The target is a protein containing a rubrerythrin diiron-binding domain. The site combines its N-terminal strand with a neighboring helical surface, and an 86-residue minibinder meets it with three strands, a helix and nearby loops.

Target sequence: MWYVQPYHPAYPARQNNRLIKDLEKAVNGEHSAVVCYQKIAQKAPDAEAKQQILEIRQDEIRHFNAFLAFYTSLAGRKPDISITEPCPEQYWNALESALKDEQETVDFYLDIADYVKDRAIRDAFKRAAADEQNHAVWFLYFLSKR

Starting binder: MSEEEFEELMERLEELGREIVEEFGFDNFLLEALRDPDGEPEIIFLIFRSGDTFFAAKAPIKDVTPEEREELLEALREAIEEARRQ

The two are predicted to dock like this:
Amino acid sequence: MWYVQPYHPAYPARQNNRLIKDLEKAVNGEHSAVVCYQKIAQKAPDAEAKQQILEIRQDEIRHFNAFLAFYTSLAGRKPDISITEPCPEQYWNALESALKDEQETVDFYLDIADYVKDRAIRDAFKRAAADEQNHAVWFLYFLSKR
Amino acid sequence: MSEEEFEELMERLEELGREIVEEFGFDNFLLEALRDPDGEPEIIFLIFRSGDTFFAAKAPIKDVTPEEREELLEALREAIEEARRQ
């Protein structure tokens, strides 16, 4: 099934070099999470952890879609997409790494939201930051069950 | 799916994107795919631009079928109507 999300970003000025660089980093961070969280879910020790990690991964896919659209709009081209974060092979190490990455991403997305003038982009980063904070709590919860 | 099947699907999606741009009067589109950790294609992204408005579509590759073509068109029409109300 196709899911379609409209955007109405109001772009103030053409000098968005900082935002383009931050969006490229955000796109690749989300891409790395999408790949890694599938691996983590495959190794999850129980169905609750597996199901919740896959739900977290769905948030990352939504973030990727939004940030890809924002980048393409501003830069007029698609970004170079690659893996930019490690994904440890051992389940517990991967959860710890994911927890730390989620916490760092909260700050990164809030920093973007603080300087972006476009309301649609700002609100998207605020919502994504809230999602990442929620994910960090879930990862911490699963780590506590070790 | 084989790499040959994936390449054929991407070619059909490029053609579909062009047809949608023509039909809906969009400016352009972007097609992108993500792969899972095993390297298998997993998710398709199609982003259409209309002036300052963007329509970002995504689907699992397993759902990209001829029937899903019509579902994409209907989803786009609904998104356009939603965008007009904003």

Every structure and binding outcome here is predicted, and none is measured. Each round makes one replacement in the baseline, the best binder so far.

What happens when L34A shortens a leucine in the binder's first strand that rests against target His31 and Phe64? Predicted affinity decreases. No reliable pose emerges, but alanine probably leaves those rings poorly covered.

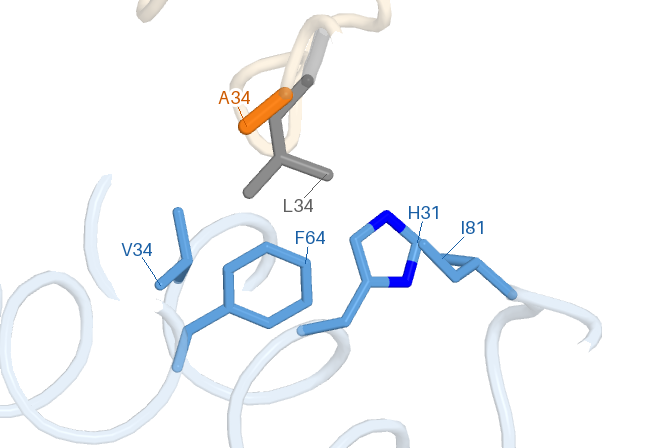
L34A is laid onto the earlier pose near target His31 and Phe64, with the old side chain gray, the new one orange and target residues blue. Here and below, any dashes link polar atoms that lie close in one sampled model; the description keeps to bonds found in a majority of the models.

How does E68T fare, replacing a glutamate in the binder's second helix that only grazes target Trp2? It scores level with the baseline. The variant's placement is uncertain, though so marginal a contact may offer little to lose.

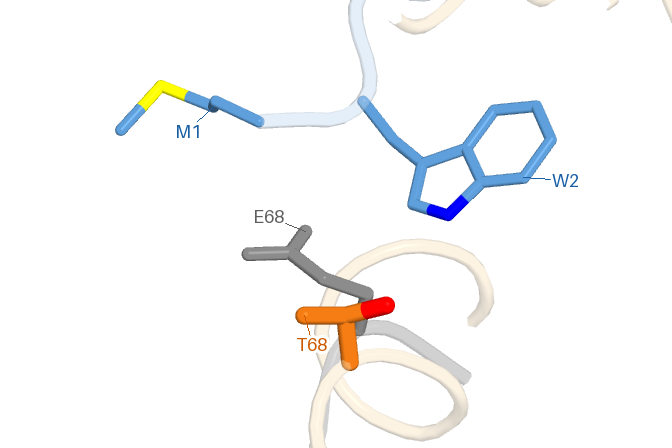
E68T is shown beside target Met1 and Trp2.

What does A57M do in the third strand, where the binder's alanine sits against target Trp2 and Val4? It is expected to hurt. The model cannot settle on a complex, perhaps because methionine needs more room than this spot allows.

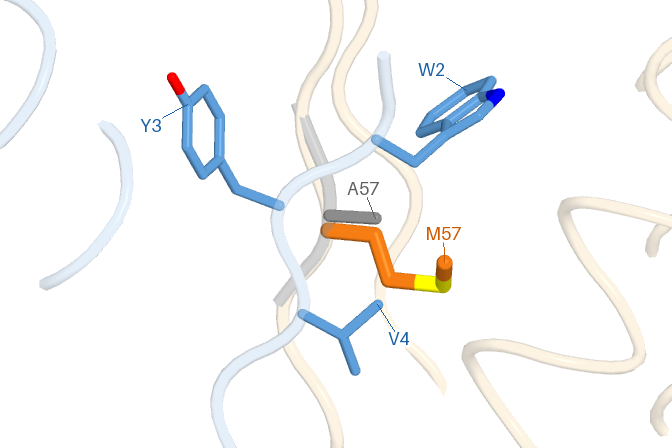
A57M appears with target Trp2, Tyr3 and Val4.

On the same strand, binder Thr53 hydrogen-bonds to target His8, so what comes of T53Y? Predicted affinity holds about steady. Tyrosine keeps a hydrogen bond and adds packing against His8, while binder Phe54 loses its packing with target Tyr7. The gain and loss may cancel, and threonine stays.

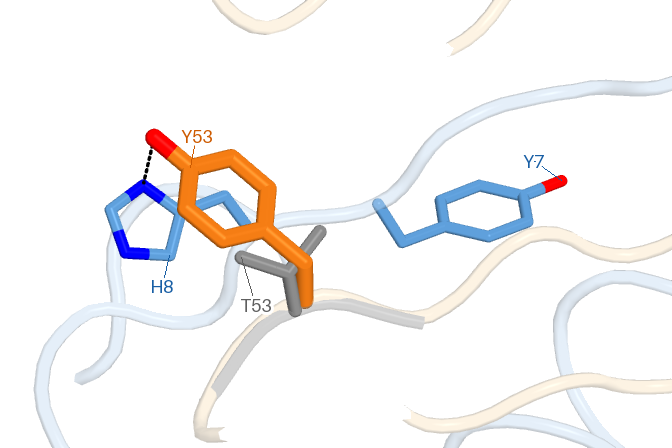
T53Y is shown with target Tyr7 and His8.

How about A75F, which enlarges a second-helix alanine touching target Val4? This variant is less likely to bind, by the model. With no dependable pose to inspect, crowding between the binder's helix and the target's strand is only a plausible explanation.

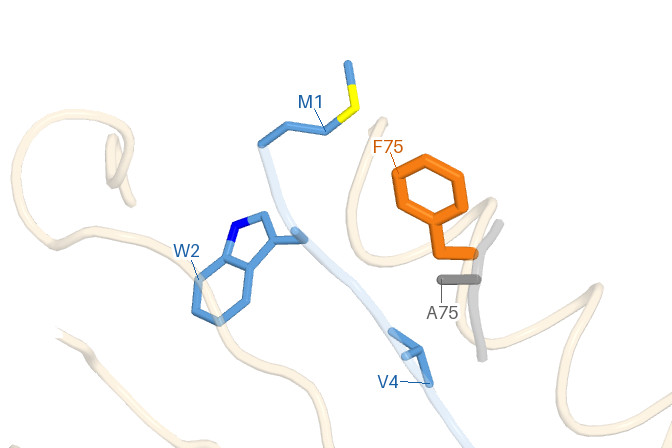
A75F appears near target Met1, Trp2 and Val4.

Does a hydroxyl matter when F55Y adds one to the third-strand ring lying against target Pro6? The replacement is expected to make little difference. Its contacts are uncertain, but tyrosine could offer proline much the same flat surface.

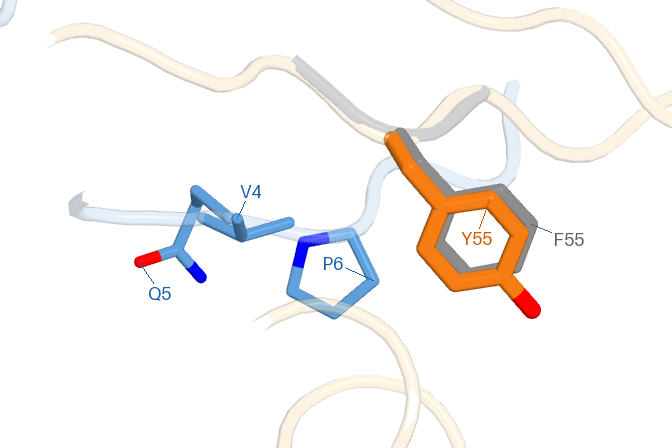
F55Y is drawn beside target Val4, Gln5 and Pro6.

What follows from I44E, where a second-strand isoleucine contacts target Trp2? It is predicted to weaken binding. No trustworthy pose results, and a likely cost is replacing nonpolar cover for the tryptophan with a charge that prefers water.

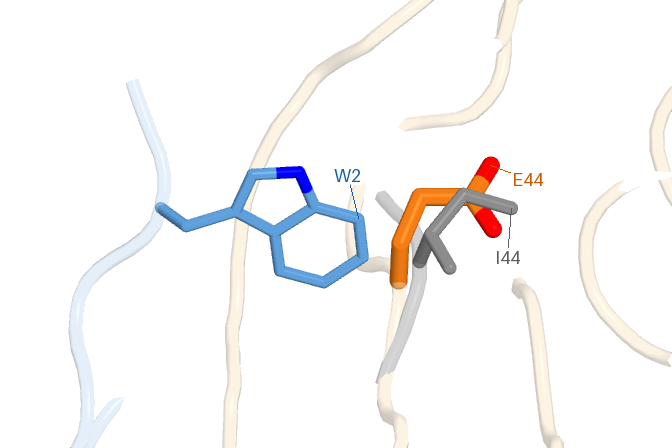
I44E is laid onto the earlier pose beside target Trp2.

In the first strand, binder Glu32 touches target Leu68 and Ile81 and forms a salt bridge with Lys78, so how does E32Y compare? It scores about even with the baseline. Aromatic packing might offset the missing charge pair, but the geometry is too uncertain to tell.

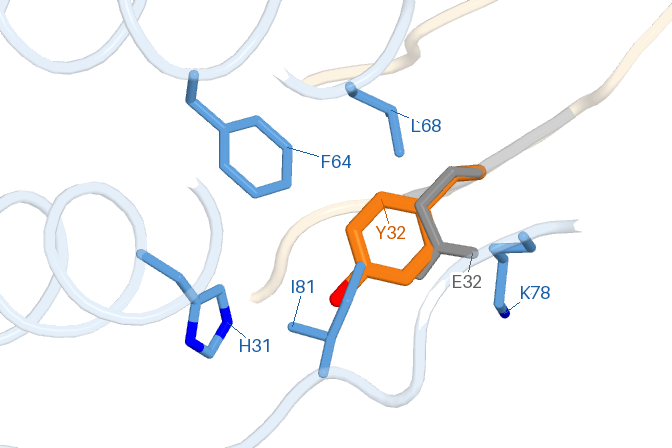
E32Y is shown among target Leu68, Lys78 and Ile81.

What if I47A trims the second-strand isoleucine that leans on target Leu68 and Ala69? The variant scores below the baseline, which is still the starting design. Its placement is unresolved, though alanine presumably cannot fill the same space against the target's helix.

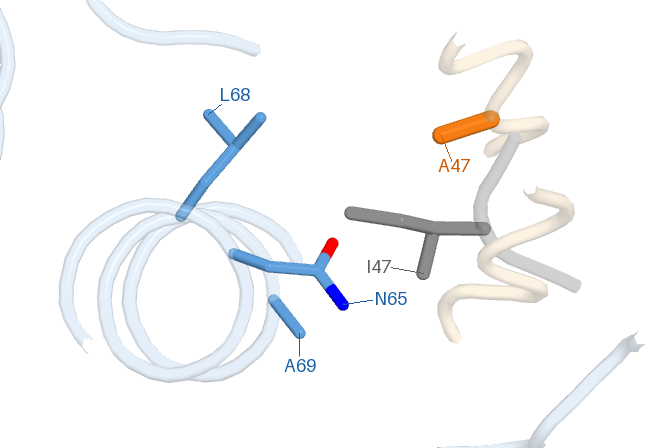
I47A appears opposite target Asn65, Leu68 and Ala69.

What does K58R do to a third-strand lysine that pairs its backbone with target Tyr3 and lies against Tyr3, Ile61, Arg62 and Asn65? Predicted affinity increases sharply, and this becomes the baseline. Arginine keeps those contacts except Ile61, while binder Phe54 loses its packing with target Tyr7. The contacts alone do not explain the gain, although arginine's broad, flat guanidinium group may fit this surface better than lysine's amine.

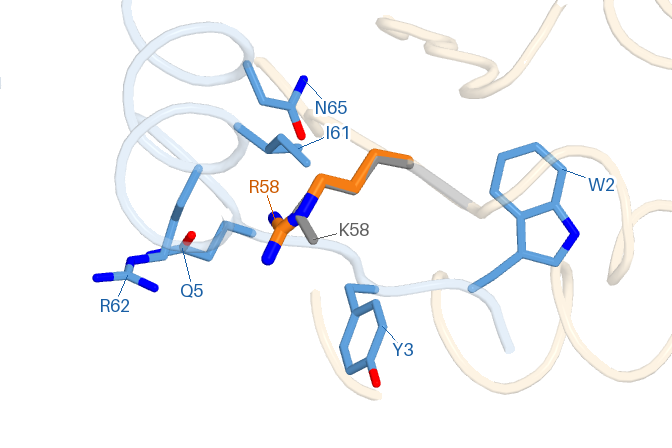
K58R is shown with target Tyr3, Ile61, Arg62 and Asn65.

What if R58E reverses the charge of that arginine beside target Tyr3, Arg62 and Asn65? It is predicted to weaken binding greatly. Glutamate retains the backbone pairing, touches Tyr3 and Arg62, and hydrogen-bonds to the target's Gln58 and Asn65. An acid near Arg62 looks attractive, yet arginine's reach and shape seem to count for more.

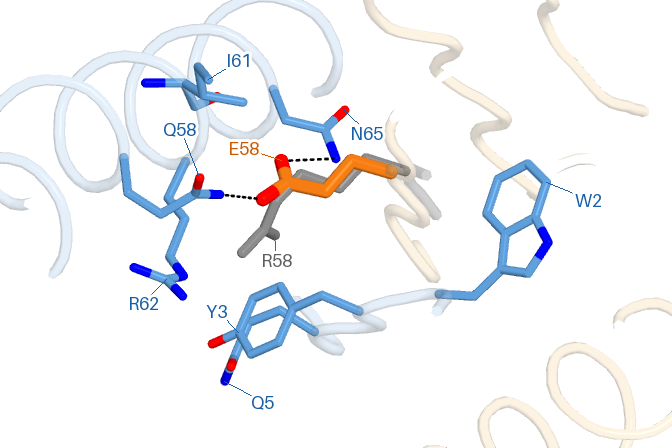
R58E appears with target Tyr3, Gln58, Arg62 and Asn65.

With binder Arg58 in place, how does E32Y fare, again removing the glutamate that meets target Leu68, Lys78 and Ile81? Predicted affinity is essentially unchanged, so glutamate stays. Tyrosine hydrogen-bonds to target His31 and nestles against His31, Phe64 and Ile81. The salt bridge disappears, as does binder Leu31's backbone bond to target Lys78, and binder Leu34 exchanges target Phe64 for Val34. It looks like an even trade.

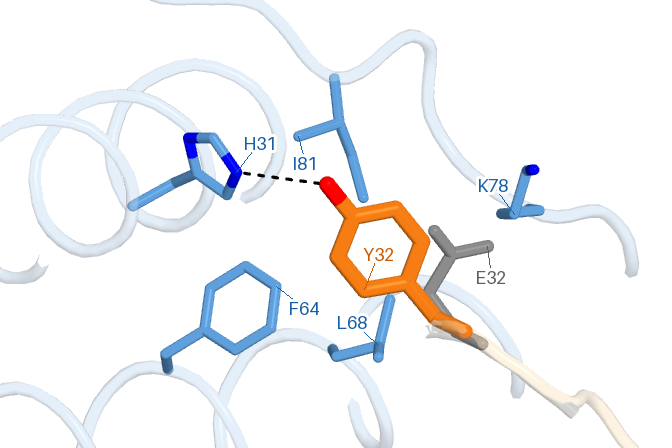
E32Y is drawn with target His31, Phe64, Lys78 and Ile81.

What comes of A56Q, at a third-strand alanine that pairs its backbone with target Gln5 and touches Tyr7? The variant is far less likely to bind, by the model. No convincing pose appears. Glutamine may be too large and polar for the space where the target's strand and helix meet.

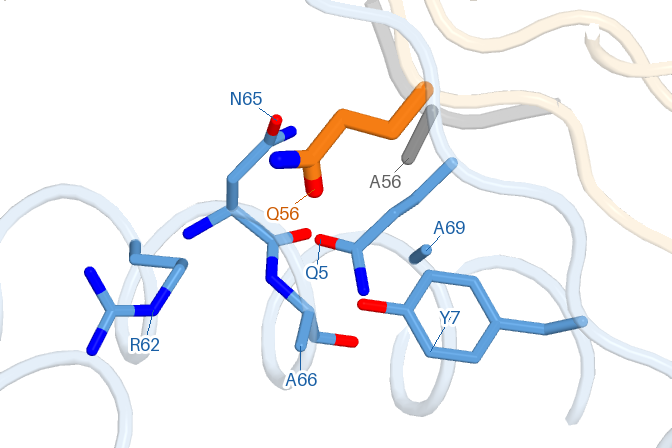
A56Q is laid onto the earlier pose near target Gln5, Tyr7 and Asn65.

Binder Asp63 hydrogen-bonds from a loop to the backbone of target Met1, so what does D63A do? It is expected to neither help nor hurt appreciably, and is not kept. Alanine only brushes Met1, and binder Glu71 loses contact with that residue, suggesting that these interactions are dispensable.

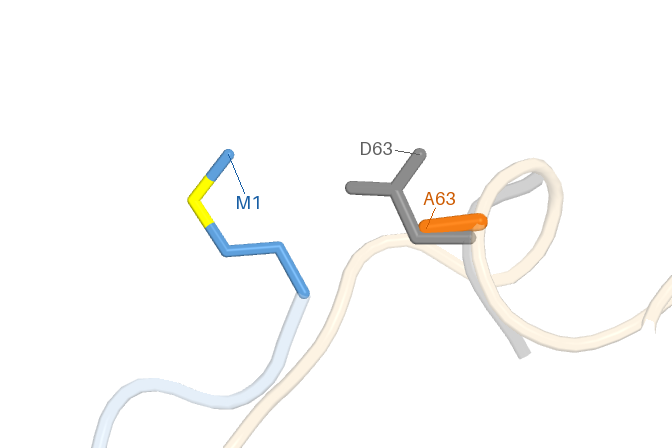
D63A is shown beside target Met1.

And what if D63E instead lengthens the acid that bonds to target Met1? It scores far below the baseline. The hydrogen bond survives, but the binder shifts. Its Leu34 and Pro37 gain helical contacts, while its Leu30 leaves target Thr72 and Lys78 and its Leu31 loses the backbone bond to Lys78. Since alanine is tolerated, the cost may lie in repositioning the binder around a longer side chain.

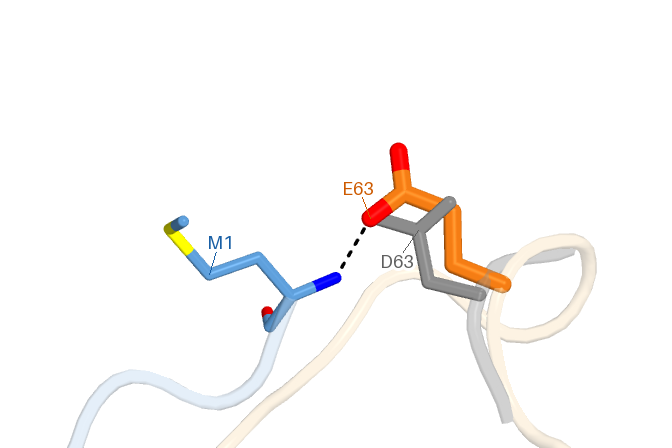
D63E appears near target Met1, with the old binder laid onto the new pose.

How does P37A fare, replacing a loop proline that rests on target Val35, Gln38 and Lys39? It is predicted to strengthen binding and joins the baseline. Alanine gives up Val35, keeps the other contacts and adds a backbone hydrogen bond to Gln38, while binder Gln86 now reaches target His8. Removing proline's ring frees a backbone NH and loosens the loop, either of which might improve the fit.

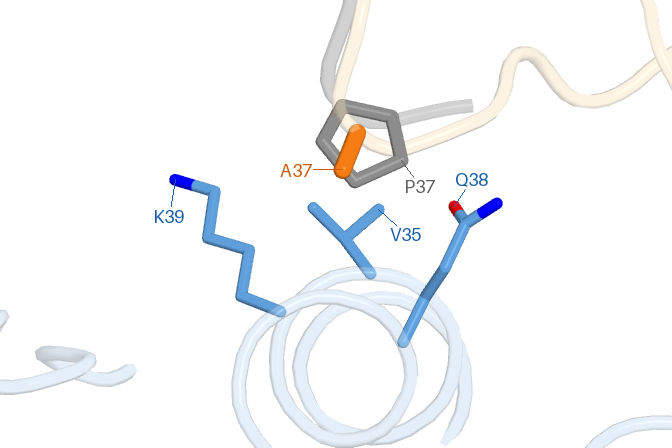
P37A is shown with target Val35, Gln38 and Lys39.

What about P60S, at a third-strand proline that scarcely reaches target Met1? Predicted affinity decreases steeply. The pose is unreliable, and so faint a contact cannot explain the drop. Proline may instead hold the end of the binder's strand in shape.

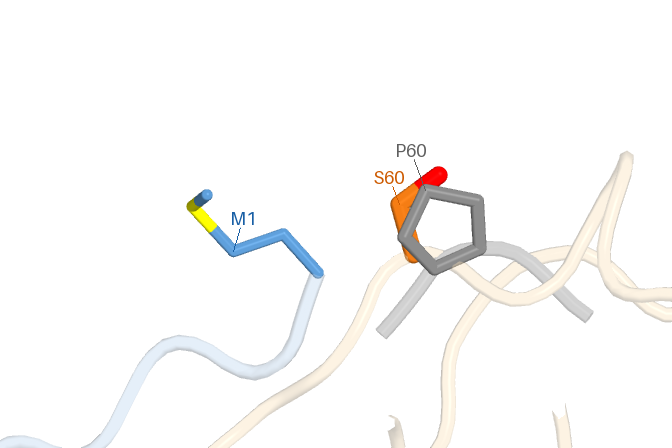
P60S is laid onto the earlier pose near target Met1.

What does F54V do where a third-strand phenylalanine pairs its backbone with target Tyr7 and touches Pro9 and Ser73? It is expected to help and is carried forward. Valine preserves the pairing and the Pro9 contact, exchanging Ser73 for Ala69. Binder Arg49 now hydrogen-bonds to the target's Ser73 backbone, and binder Phe55 and Asp63 gain packing against target Val4 and Met1, respectively. A compact, strand-favoring side chain may let the surfaces settle closer.

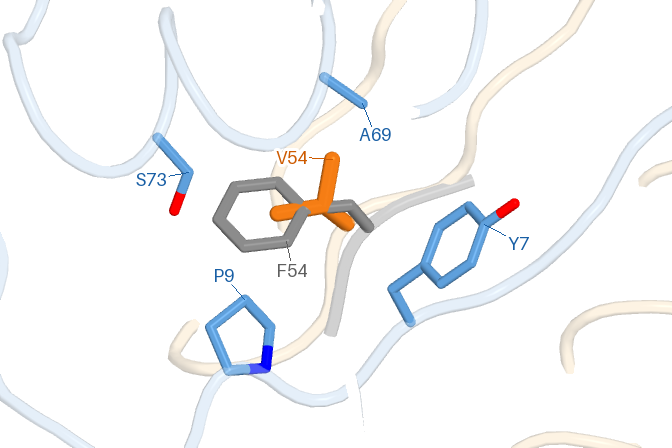
F54V appears with target Tyr7, Pro9, Ala69 and Ser73.

What happens when R58Q puts a neutral amide in place of the arginine against target Tyr3, Arg62 and Asn65? It is expected to hurt badly. Glutamine keeps the Tyr3 and Asn65 contacts and hydrogen-bonds to Asn65, but loses Arg62. Binder Val54 also parts from target Pro9 and Ala69, and binder Phe55 from target Val4, suggesting that arginine helps seat the whole strand.

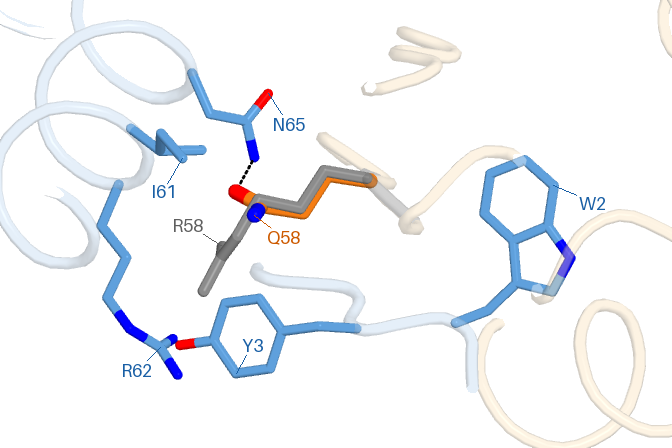
R58Q is drawn with target Tyr3, Arg62 and Asn65.

The best design overall carries P37A+F54V+K58R and scores far above the start, with a confidently predicted interface.

Final binder: MSEEEFEELMERLEELGREIVEEFGFDNFLLEALRDADGEPEIIFLIFRSGDTVFAARAPIKDVTPEEREELLEALREAIEEARRQ

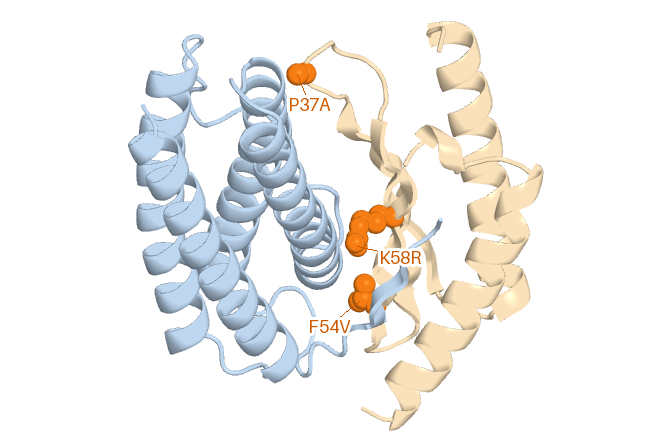
The final complex shows the target in pale blue and the binder in pale orange, with the P37A+F54V+K58R side chains as orange spheres.

What, then, does this target want? The predictions favor a binder strand whose positions 54, 56 and 58 pair with the backbones of target Tyr7, Gln5 and Tyr3. They prefer arginine at 58 over lysine, glutamate or glutamine, valine over phenylalanine at 54, and small alanines at 56, 57 and 75. Around that strand, they favor substantial nonpolar side chains: binder Ile44 against target Trp2, and binder Leu34 and Ile47 against the target's helices. Alanine is preferred to proline at binder position 37, whereas proline is preferred to serine at 60.

Binder positions 32, 53, 55 and 68 tolerate the replacements tried. The predictions argue against adding bulk at the snug alanines, trimming or charging the nonpolar contacts, lengthening binder Asp63, or giving up binder Arg58 for extra hydrogen bonds.